# A minibinder on the surface of a bacterial dUTPase

The binder covered a stretch of bacterial deoxyuridine 5'-triphosphate nucleotidohydrolase (dUTPase) where hydrophobic strands lay beside loops and a short, polar helical segment. It reached this surface with three helices and a connecting loop.

Target sequence: MKIQMKILDEKIKGIPQYGTTGSAAIDLNACVEGDVVLKPGECKLVGTGVAIHVADPNYAALILPRSGLGHKKGLVLGNGTGLIDSDYQGELKVSCFNRSQQDIVIEPLMRFAQLVIVPVVQADFELVDDFTSDSSRGAGGFGHTGA

Starting binder sequence: GLEEIFAELDRVVERFYRDEDEESLIRALQRIFPGLNESERERVMDELNRLFDKFEKLLLAEYQAQEGEEHQ

Predicted complex (target, then binder):
């Protein structure tokens, strides 16, 4: 599967790397000019300097947190993770929330999230008057399975 | 069913935070998502976010308690 990526800022020097050869996630980096300070309870939207276009509606992207940032620093995803639709082409941005009681500094190019592609099922429905061919079971599906 | 999926998510999200085992979570998501309809997908996403919040709070509290003990 091939997904197009655009680099939107010169600070990003190439396609983000997989953590290992077998990894299914790539790093996302904080694309900021200088340190971003989050005070306790503060939430800021931080850009990654990259955009993707999944294009295939049978796939979506997820932005996940990094495992060590939440409990060691108190930095979490502000609105949780969500699915990024296949037709989205804008910059990937990460909502960063400081859950701790101390200031948190997001440094330029800090690896603060990761990107994963997951398969999803999206059906195309076609309205018909009759089915064009019978299945081997015909109309038995509902009554046939009893399920 | 969803109960079994939620139990698996709990285990892999816990390892994600406690053992920094990101790969197990990612692989579980990639295996789980193809079998979900749209309603189930929304529920799984809600549960995933609930689990992230749960373990992020829990481990932050444990980490802070350990730091306090080191300074005694």
């Amino acid at each position: 599967m091939k997904i197009q990526m655009k680099i939107l800022d010169e600070k990003i020097k190439g396609i983000p790397q997989y953590g290992t050869t077998g990894s299914a996630a790539i790093d996302l980096n904080a694309c900021v000019e200088g340190d971003v300070v989050l005070k306790p309870g503060e939430c800021k939207l931080v850009g990654t300097g990259v955009a993707i276009h999944v294009a295939d509606p049978n796939y979506a992207a997820l932005i996940l947190p990094r495992s060590g940032l939440g409990h060691k620093k108190g930095l979490v995803l502000g609105n949780g993770t969500g699915l990024i639709d296949s037709d989205y082409q804008g910059e990937l941005k990460v909502s960063c929330f400081n859950r701790s009681q101390q200031d948190i500094v997001i440094e330029p190019l800090m690896r603060f999230a990761q990107l994963v592609i997951v398969p999803v099922v999206q059906a195309d429905f076609e309205l018909v008057d009759d089915f064009t061919s019978d299945s081997s079971r015909g109309a038995g599906g509902f009554g046939h399975t009893g399920a | 069913g969803l109960e079994e999926i939620f139990a698996e998510l709990d285990r892999v999200v816990e390892r994600f935070y406690r053992d920094e085992d990101e790969e197990s979570l990612i692989r579980a998501l990639q295996r789980i998502f193809p079998g979900l309809n749209e309603s189930e997908r929304e529920r799984v996403m809600d549960e995933l976010n609930r689990l992230f919040d749960k373990f992020e709070k829990l481990l932050l509290a444990e980490y802070q308690a350990q730091e306090g003990e080191e300074h005694q």

Every structure and outcome here was a computed prediction, not a laboratory measurement. Each mutant was built on, and compared with, the best design up to that point, called the baseline.

## The third helix and the polar patch

The first mutant combined R to A at position 41 with F to V at position 52. R41 had packed against the target's L83 and V120 and hydrogen-bonded to the V121 backbone, while F52 had rested on L64, P65 and T81. Predicted binding was judged far worse than the baseline's. No reliable pose emerged. Shortening both side chains plausibly removed too much support, though their shares could not be separated.

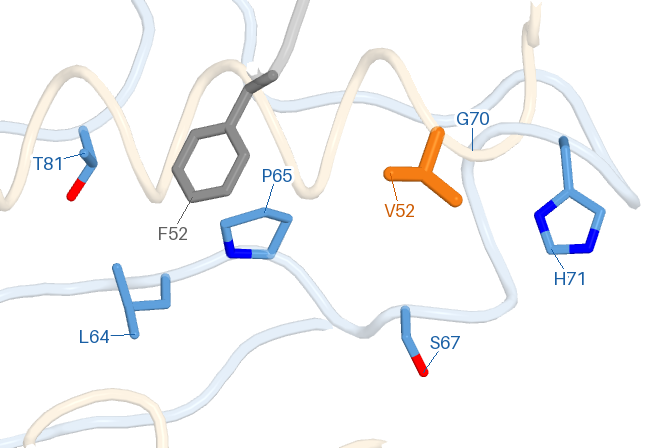
F to V at position 52, overlaid on the earlier pose near L64, P65 and T81, with the old side chain gray, the new orange and target residues blue. Each close-up shows one of several predicted models, with close polar atoms joined by dashes; the text counts only contacts that most of the models share.

L to H at position 60 replaced a leucine lying against the target's H71 and R99. The edit was predicted to be neutral for binding. The histidine only grazed H71, suggesting that the leucine's packing contributed little here.

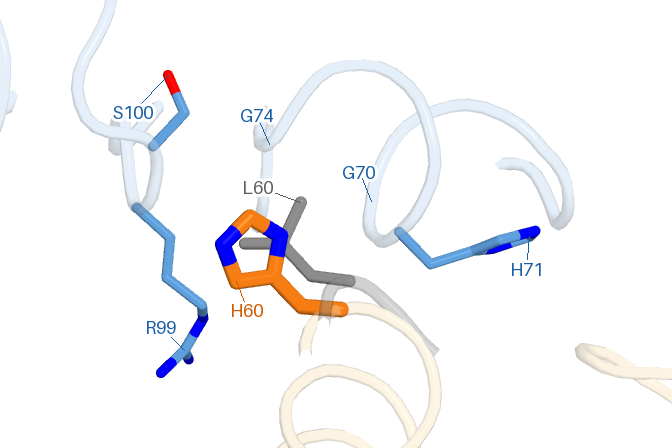
L to H at position 60, near the target's H71 and R99.

F to Y at position 16 came with E to L at position 20. F16 had covered the target's P65, R66 and S67, and E20 had touched S67 and formed a salt bridge with K72. The pair was expected to weaken binding. Y16 packed and hydrogen-bonded only at P65, and L20 kept S67 but could not pair with K72. Either the reduced ring packing or the lost charge might have been responsible.

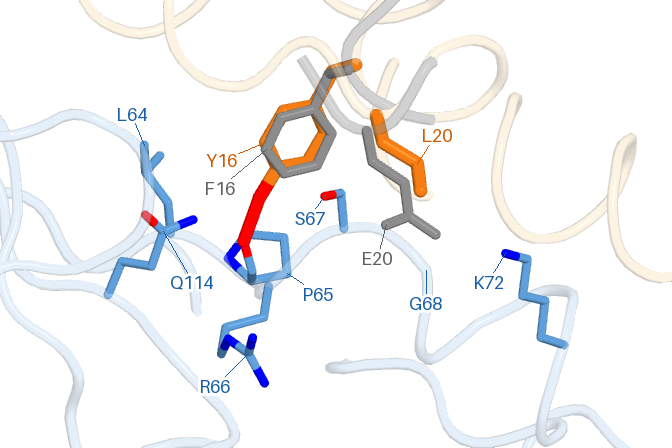
F to Y at position 16 and E to L at position 20, near the target's P65, R66, S67 and K72.

E to D at position 22 shortened a side chain that formed a salt bridge with the target's R66 and hydrogen bonds with S67 and Q114. The computed verdict was neutral. Aspartate lost the salt bridge but kept the hydrogen bonds, which perhaps mattered more.

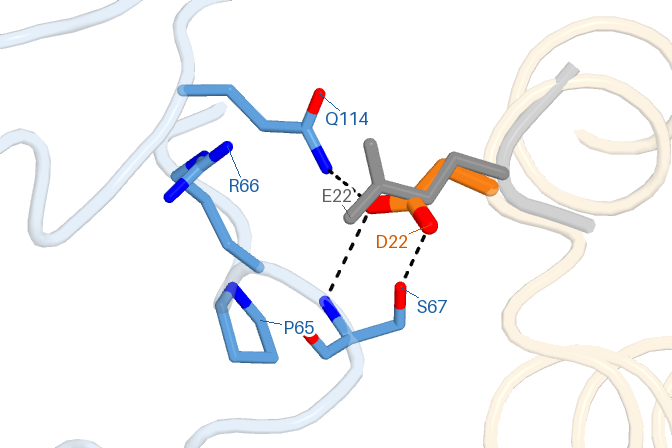
E to D at position 22, near the target's R66, S67 and Q114.

## Along the hydrophobic strands

L to N at position 48 altered a residue that only brushed the target's T81. As modelled, the mutant seemed a weaker binder. Its pose was uncertain, and so slight a contact did not explain the loss. The leucine may have supported the binder's own fold, a role poorly suited to polar asparagine.

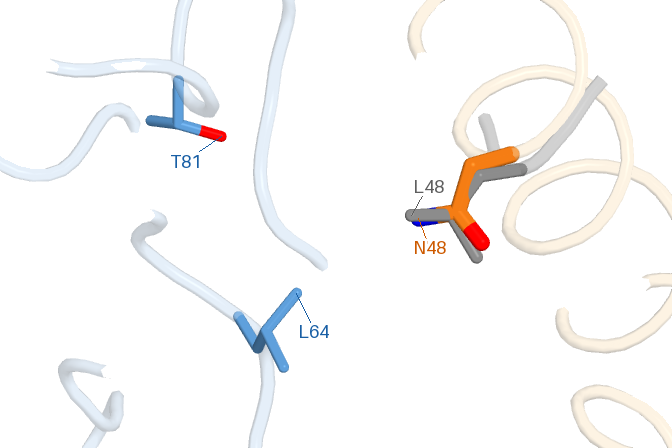
L to N at position 48, near the target's L64 and T81.

R to L at position 27 removed a hydrogen bond to the backbone of the target's G22. Predicted binding was judged equivalent to the baseline's. Leucine found no lasting contact, so that bond appeared dispensable.

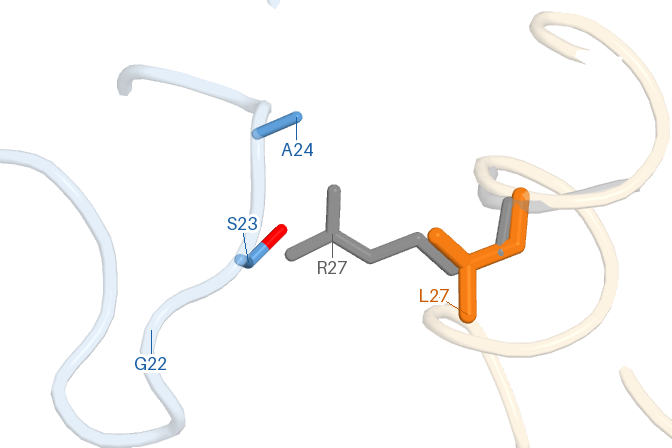
R to L at position 27, near the target's G22, S23 and A24.

P to G at position 34 replaced a proline in the second helix that packed against the target's P119. The edit was predicted to benefit binding, and the mutant became the baseline. Glycine scarcely reached P119, but the binder's F33 now packed there. Removing proline's rigid ring may have let the neighboring phenylalanine settle more closely.

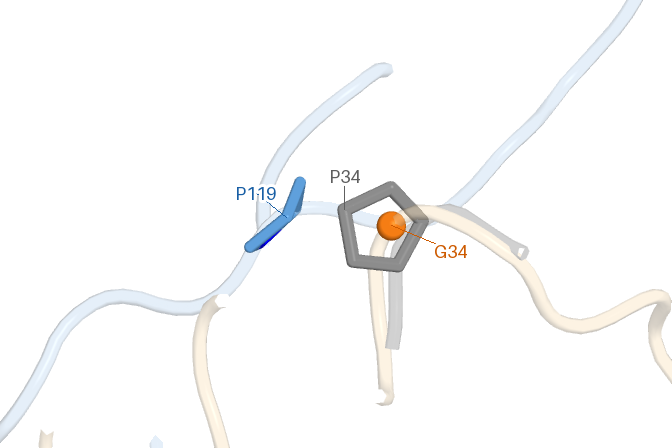
P to G at position 34, beside the target's P119.

G to L at position 34 put bulk where glycine had hardly met the target's P119. Binding was expected to remain unchanged, and glycine stayed. Leucine packed on P119, while the binder's R41 lost its hydrogen bond to the target's V121. With such different residues performing alike, the earlier gain probably came from removing proline.

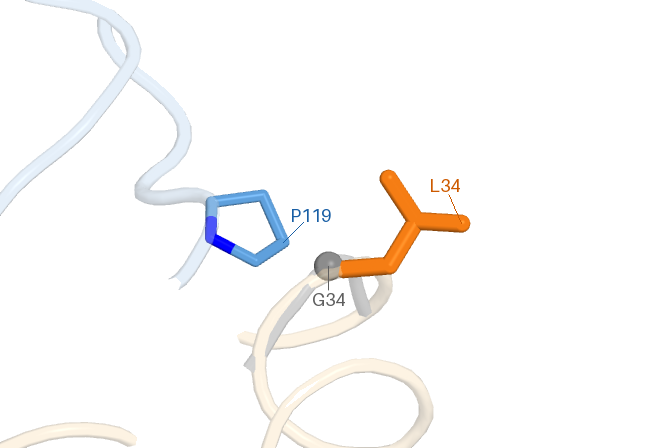
G to L at position 34, beside the target's P119.

## Around the target's R99

K to R at position 57 was paired with L to H at position 60. K57 had leaned on the target's R99, and L60 on H71, G74, R99 and S100. The computed verdict was neutral. H60 packed on H71 and hydrogen-bonded to its backbone, while R57 lay against the like-charged R99. The new bond may merely have replaced lost packing.

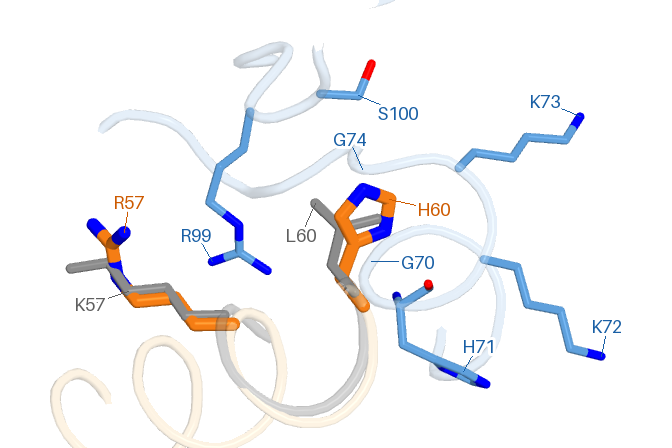
K to R at position 57 and L to H at position 60, near the target's H71, G74, R99 and S100.

F to L at position 52 removed the ring lying on the target's L64, P65 and T81. In the model, the mutant seemed no different as a binder. Leucine retained only P65, implying that an aromatic ring was not essential.

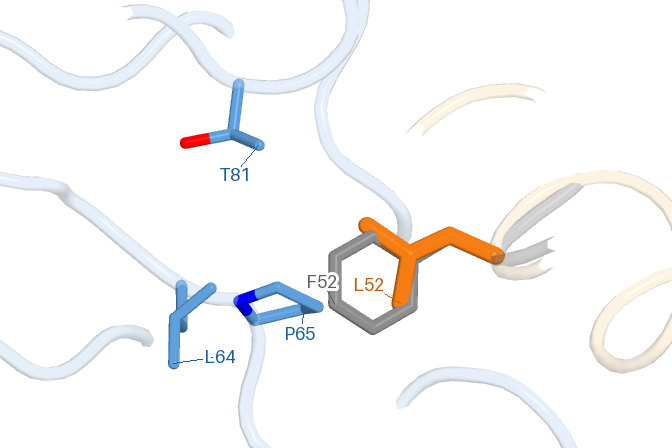
F to L at position 52, near the target's L64, P65 and T81.

The next mutant joined F to L at position 52 with E to S at position 56. F52 had the same partners as before, and E56 had packed on the target's V76 and formed a salt bridge with R99. Predicted binding was judged better, and both edits entered the baseline. S56 hydrogen-bonded to R99, L52 only skimmed P65 and T81, and the binder's Y17 gained contacts with the target's G70 and H71. Since L52 alone had been neutral, the serine or the combination probably helped, perhaps because smaller side chains allowed closer seating.

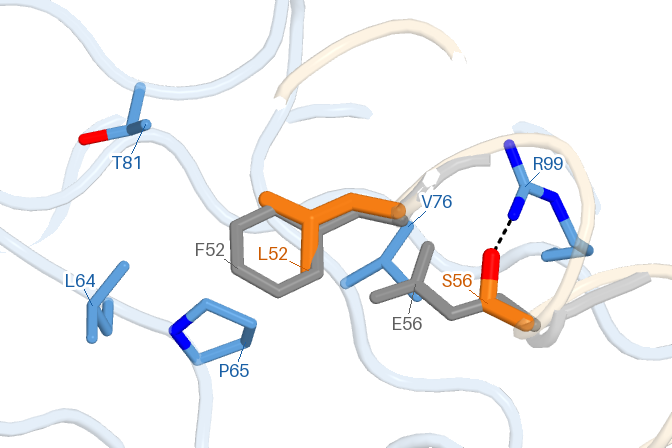
F to L at position 52 and E to S at position 56, near the target's P65, V76, T81 and R99.

D to E at position 53 lengthened a residue that held the target's R99 through a salt bridge and a backbone hydrogen bond. The edit was predicted to be neutral. Glutamate made only glancing contact with R99, while the binder's E20 gained packing on the target's H71, possibly compensating.

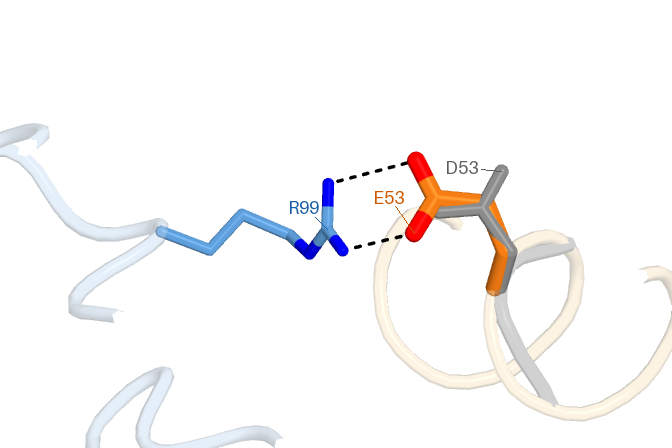
D to E at position 53, beside the target's R99.

L to H at position 60 was then tried on this baseline, where leucine touched the target's G74, R99 and S100. It was expected to strengthen binding and was carried forward. Histidine hydrogen-bonded to the H71 backbone and packed on K73, G74 and S100, and the binder's Y63 gained contact with H71. Given its earlier neutral showings, histidine's value apparently depended on its surroundings, perhaps on the smaller residues at positions 52 and 56.

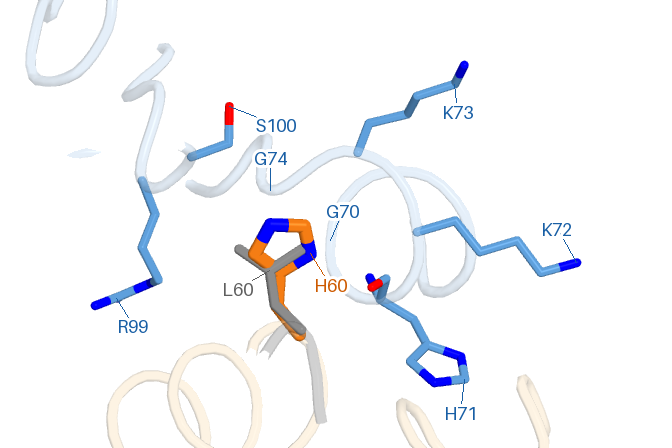
L to H at position 60, near the target's H71, K73, G74 and S100.

## Charged and polar contacts across the interface

R to K at position 41 accompanied D to F at position 53. R41 had engaged the target's L83, V120 and V121 backbone, and D53 had paired with R99. The computed verdict was strongly unfavorable. Lysine lost the hydrogen bond and most of the packing, while F53 lay on V76, F97 and R99 without a salt bridge. The binder's F33 also left the target's P119. Both mutants lacking R41 had fared very poorly, which suggested a need for arginine's reach and flat, hydrogen-bonding tip, but neither isolated it.

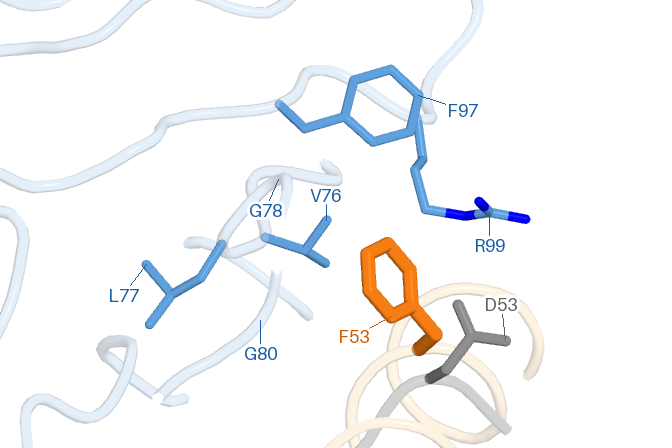
D to F at position 53, near the target's V76, F97 and R99.

E to Q at position 22 was combined with Y to A at position 63. E22 had engaged the target's R66, S67 and Q114, and Y63 had covered H71 and K72. As modelled, the mutant seemed a much weaker binder. Glutamine kept only the hydrogen bond to Q114, and alanine hardly reached H71. Losing the bonds to S67, which aspartate had preserved, could have been costly, as could losing the ring.

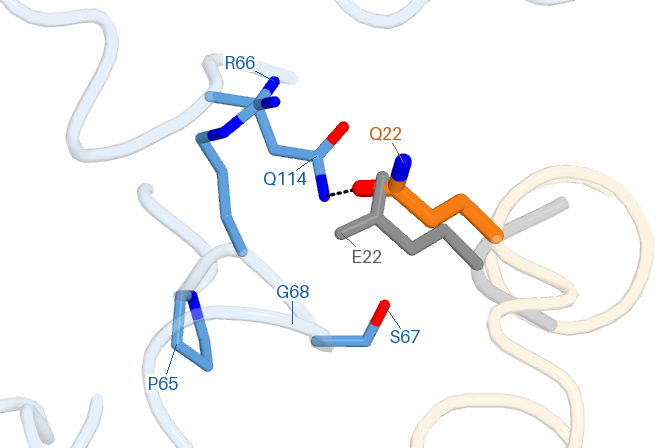
E to Q at position 22, near the target's R66, S67 and Q114.

E to D at position 22 returned alongside H to F at position 60. E22 had the same partners, and H60 had bonded to the target's H71 backbone and packed on K73, G74 and S100. Predicted binding was judged equivalent, so neither edit was kept. Aspartate again preserved the hydrogen bonds without the salt bridge. Phenylalanine gave up the H71 bond but added packing on K72, suggesting that a flat ring could suffice.

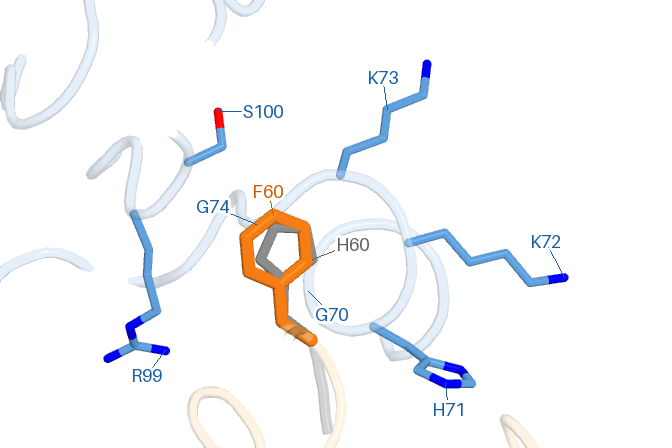
H to F at position 60, near the target's H71, K72, K73, G74 and S100.

K to E at position 57 reversed a positive charge resting against the target's R99. The edit was predicted to be neutral. Glutamate formed a salt bridge with R99, but such pairs often yield little when water competes for both charges.

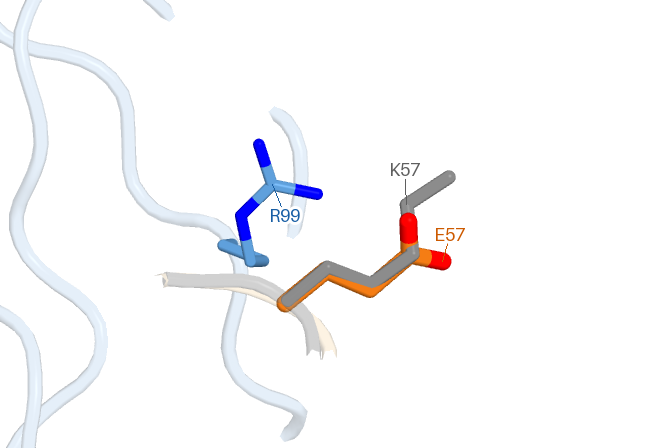
K to E at position 57, beside the target's R99.

K to R at position 57 kept the positive charge beside the target's R99. Binding was expected to stay unchanged, and lysine remained. Arginine packed much as lysine had, and the binder's D53 regained a backbone hydrogen bond to R99. Charge at position 57 seemed unimportant.

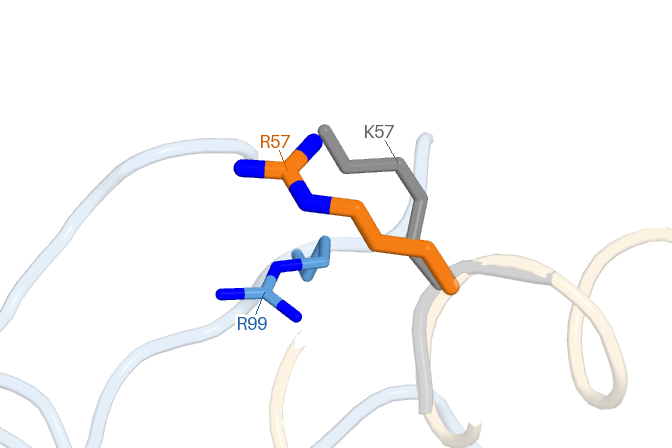
K to R at position 57, beside the target's R99.

## The interface as a whole

The best design carried P to G at position 34, F to L at position 52, E to S at position 56 and L to H at position 60. Its interface was confidently modelled, and its predicted binding was far better than the starting design's.

Final binder sequence: GLEEIFAELDRVVERFYRDEDEESLIRALQRIFGGLNESERERVMDELNRLLDKFSKLLHAEYQAQEGEEHQ

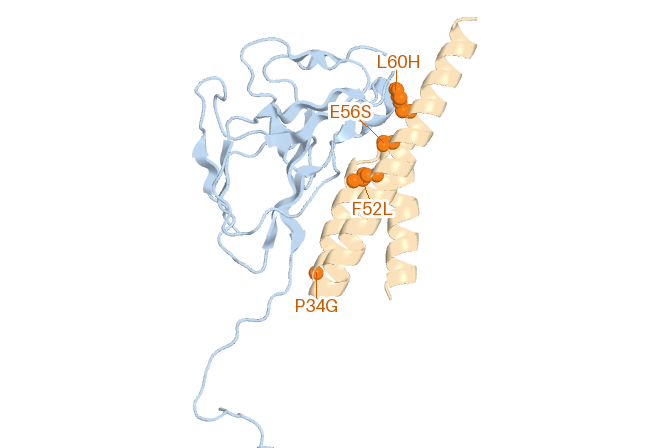
The final complex, with the target pale blue, the binder pale orange and side chains differing from the start as orange spheres.

The predictions favored a binder that covered the target's strands with hydrophobic side chains and met its polar patch with hydrogen bonds. The binder's I26, L29, F33 and M45 supplied that cover, although they were never varied. On the evidence of paired edits, R41 was worth keeping against the target's L83, V120 and V121. So were the binder's F16, E20 and Y63 along the target's stretch from P65 to K72, and an acid at position 22 bonding to S67 and Q114.

Near the target's R99, the predictions favored an acid at position 53, serine at 56 alongside leucine at 52, and, in that setting, a ring at 60. Positions 27 and 57 tolerated the substitutions tried, and an added salt bridge was no guarantee of gain. The predictions argued against proline at position 34, asparagine in place of L48 and, less certainly, replacing R41.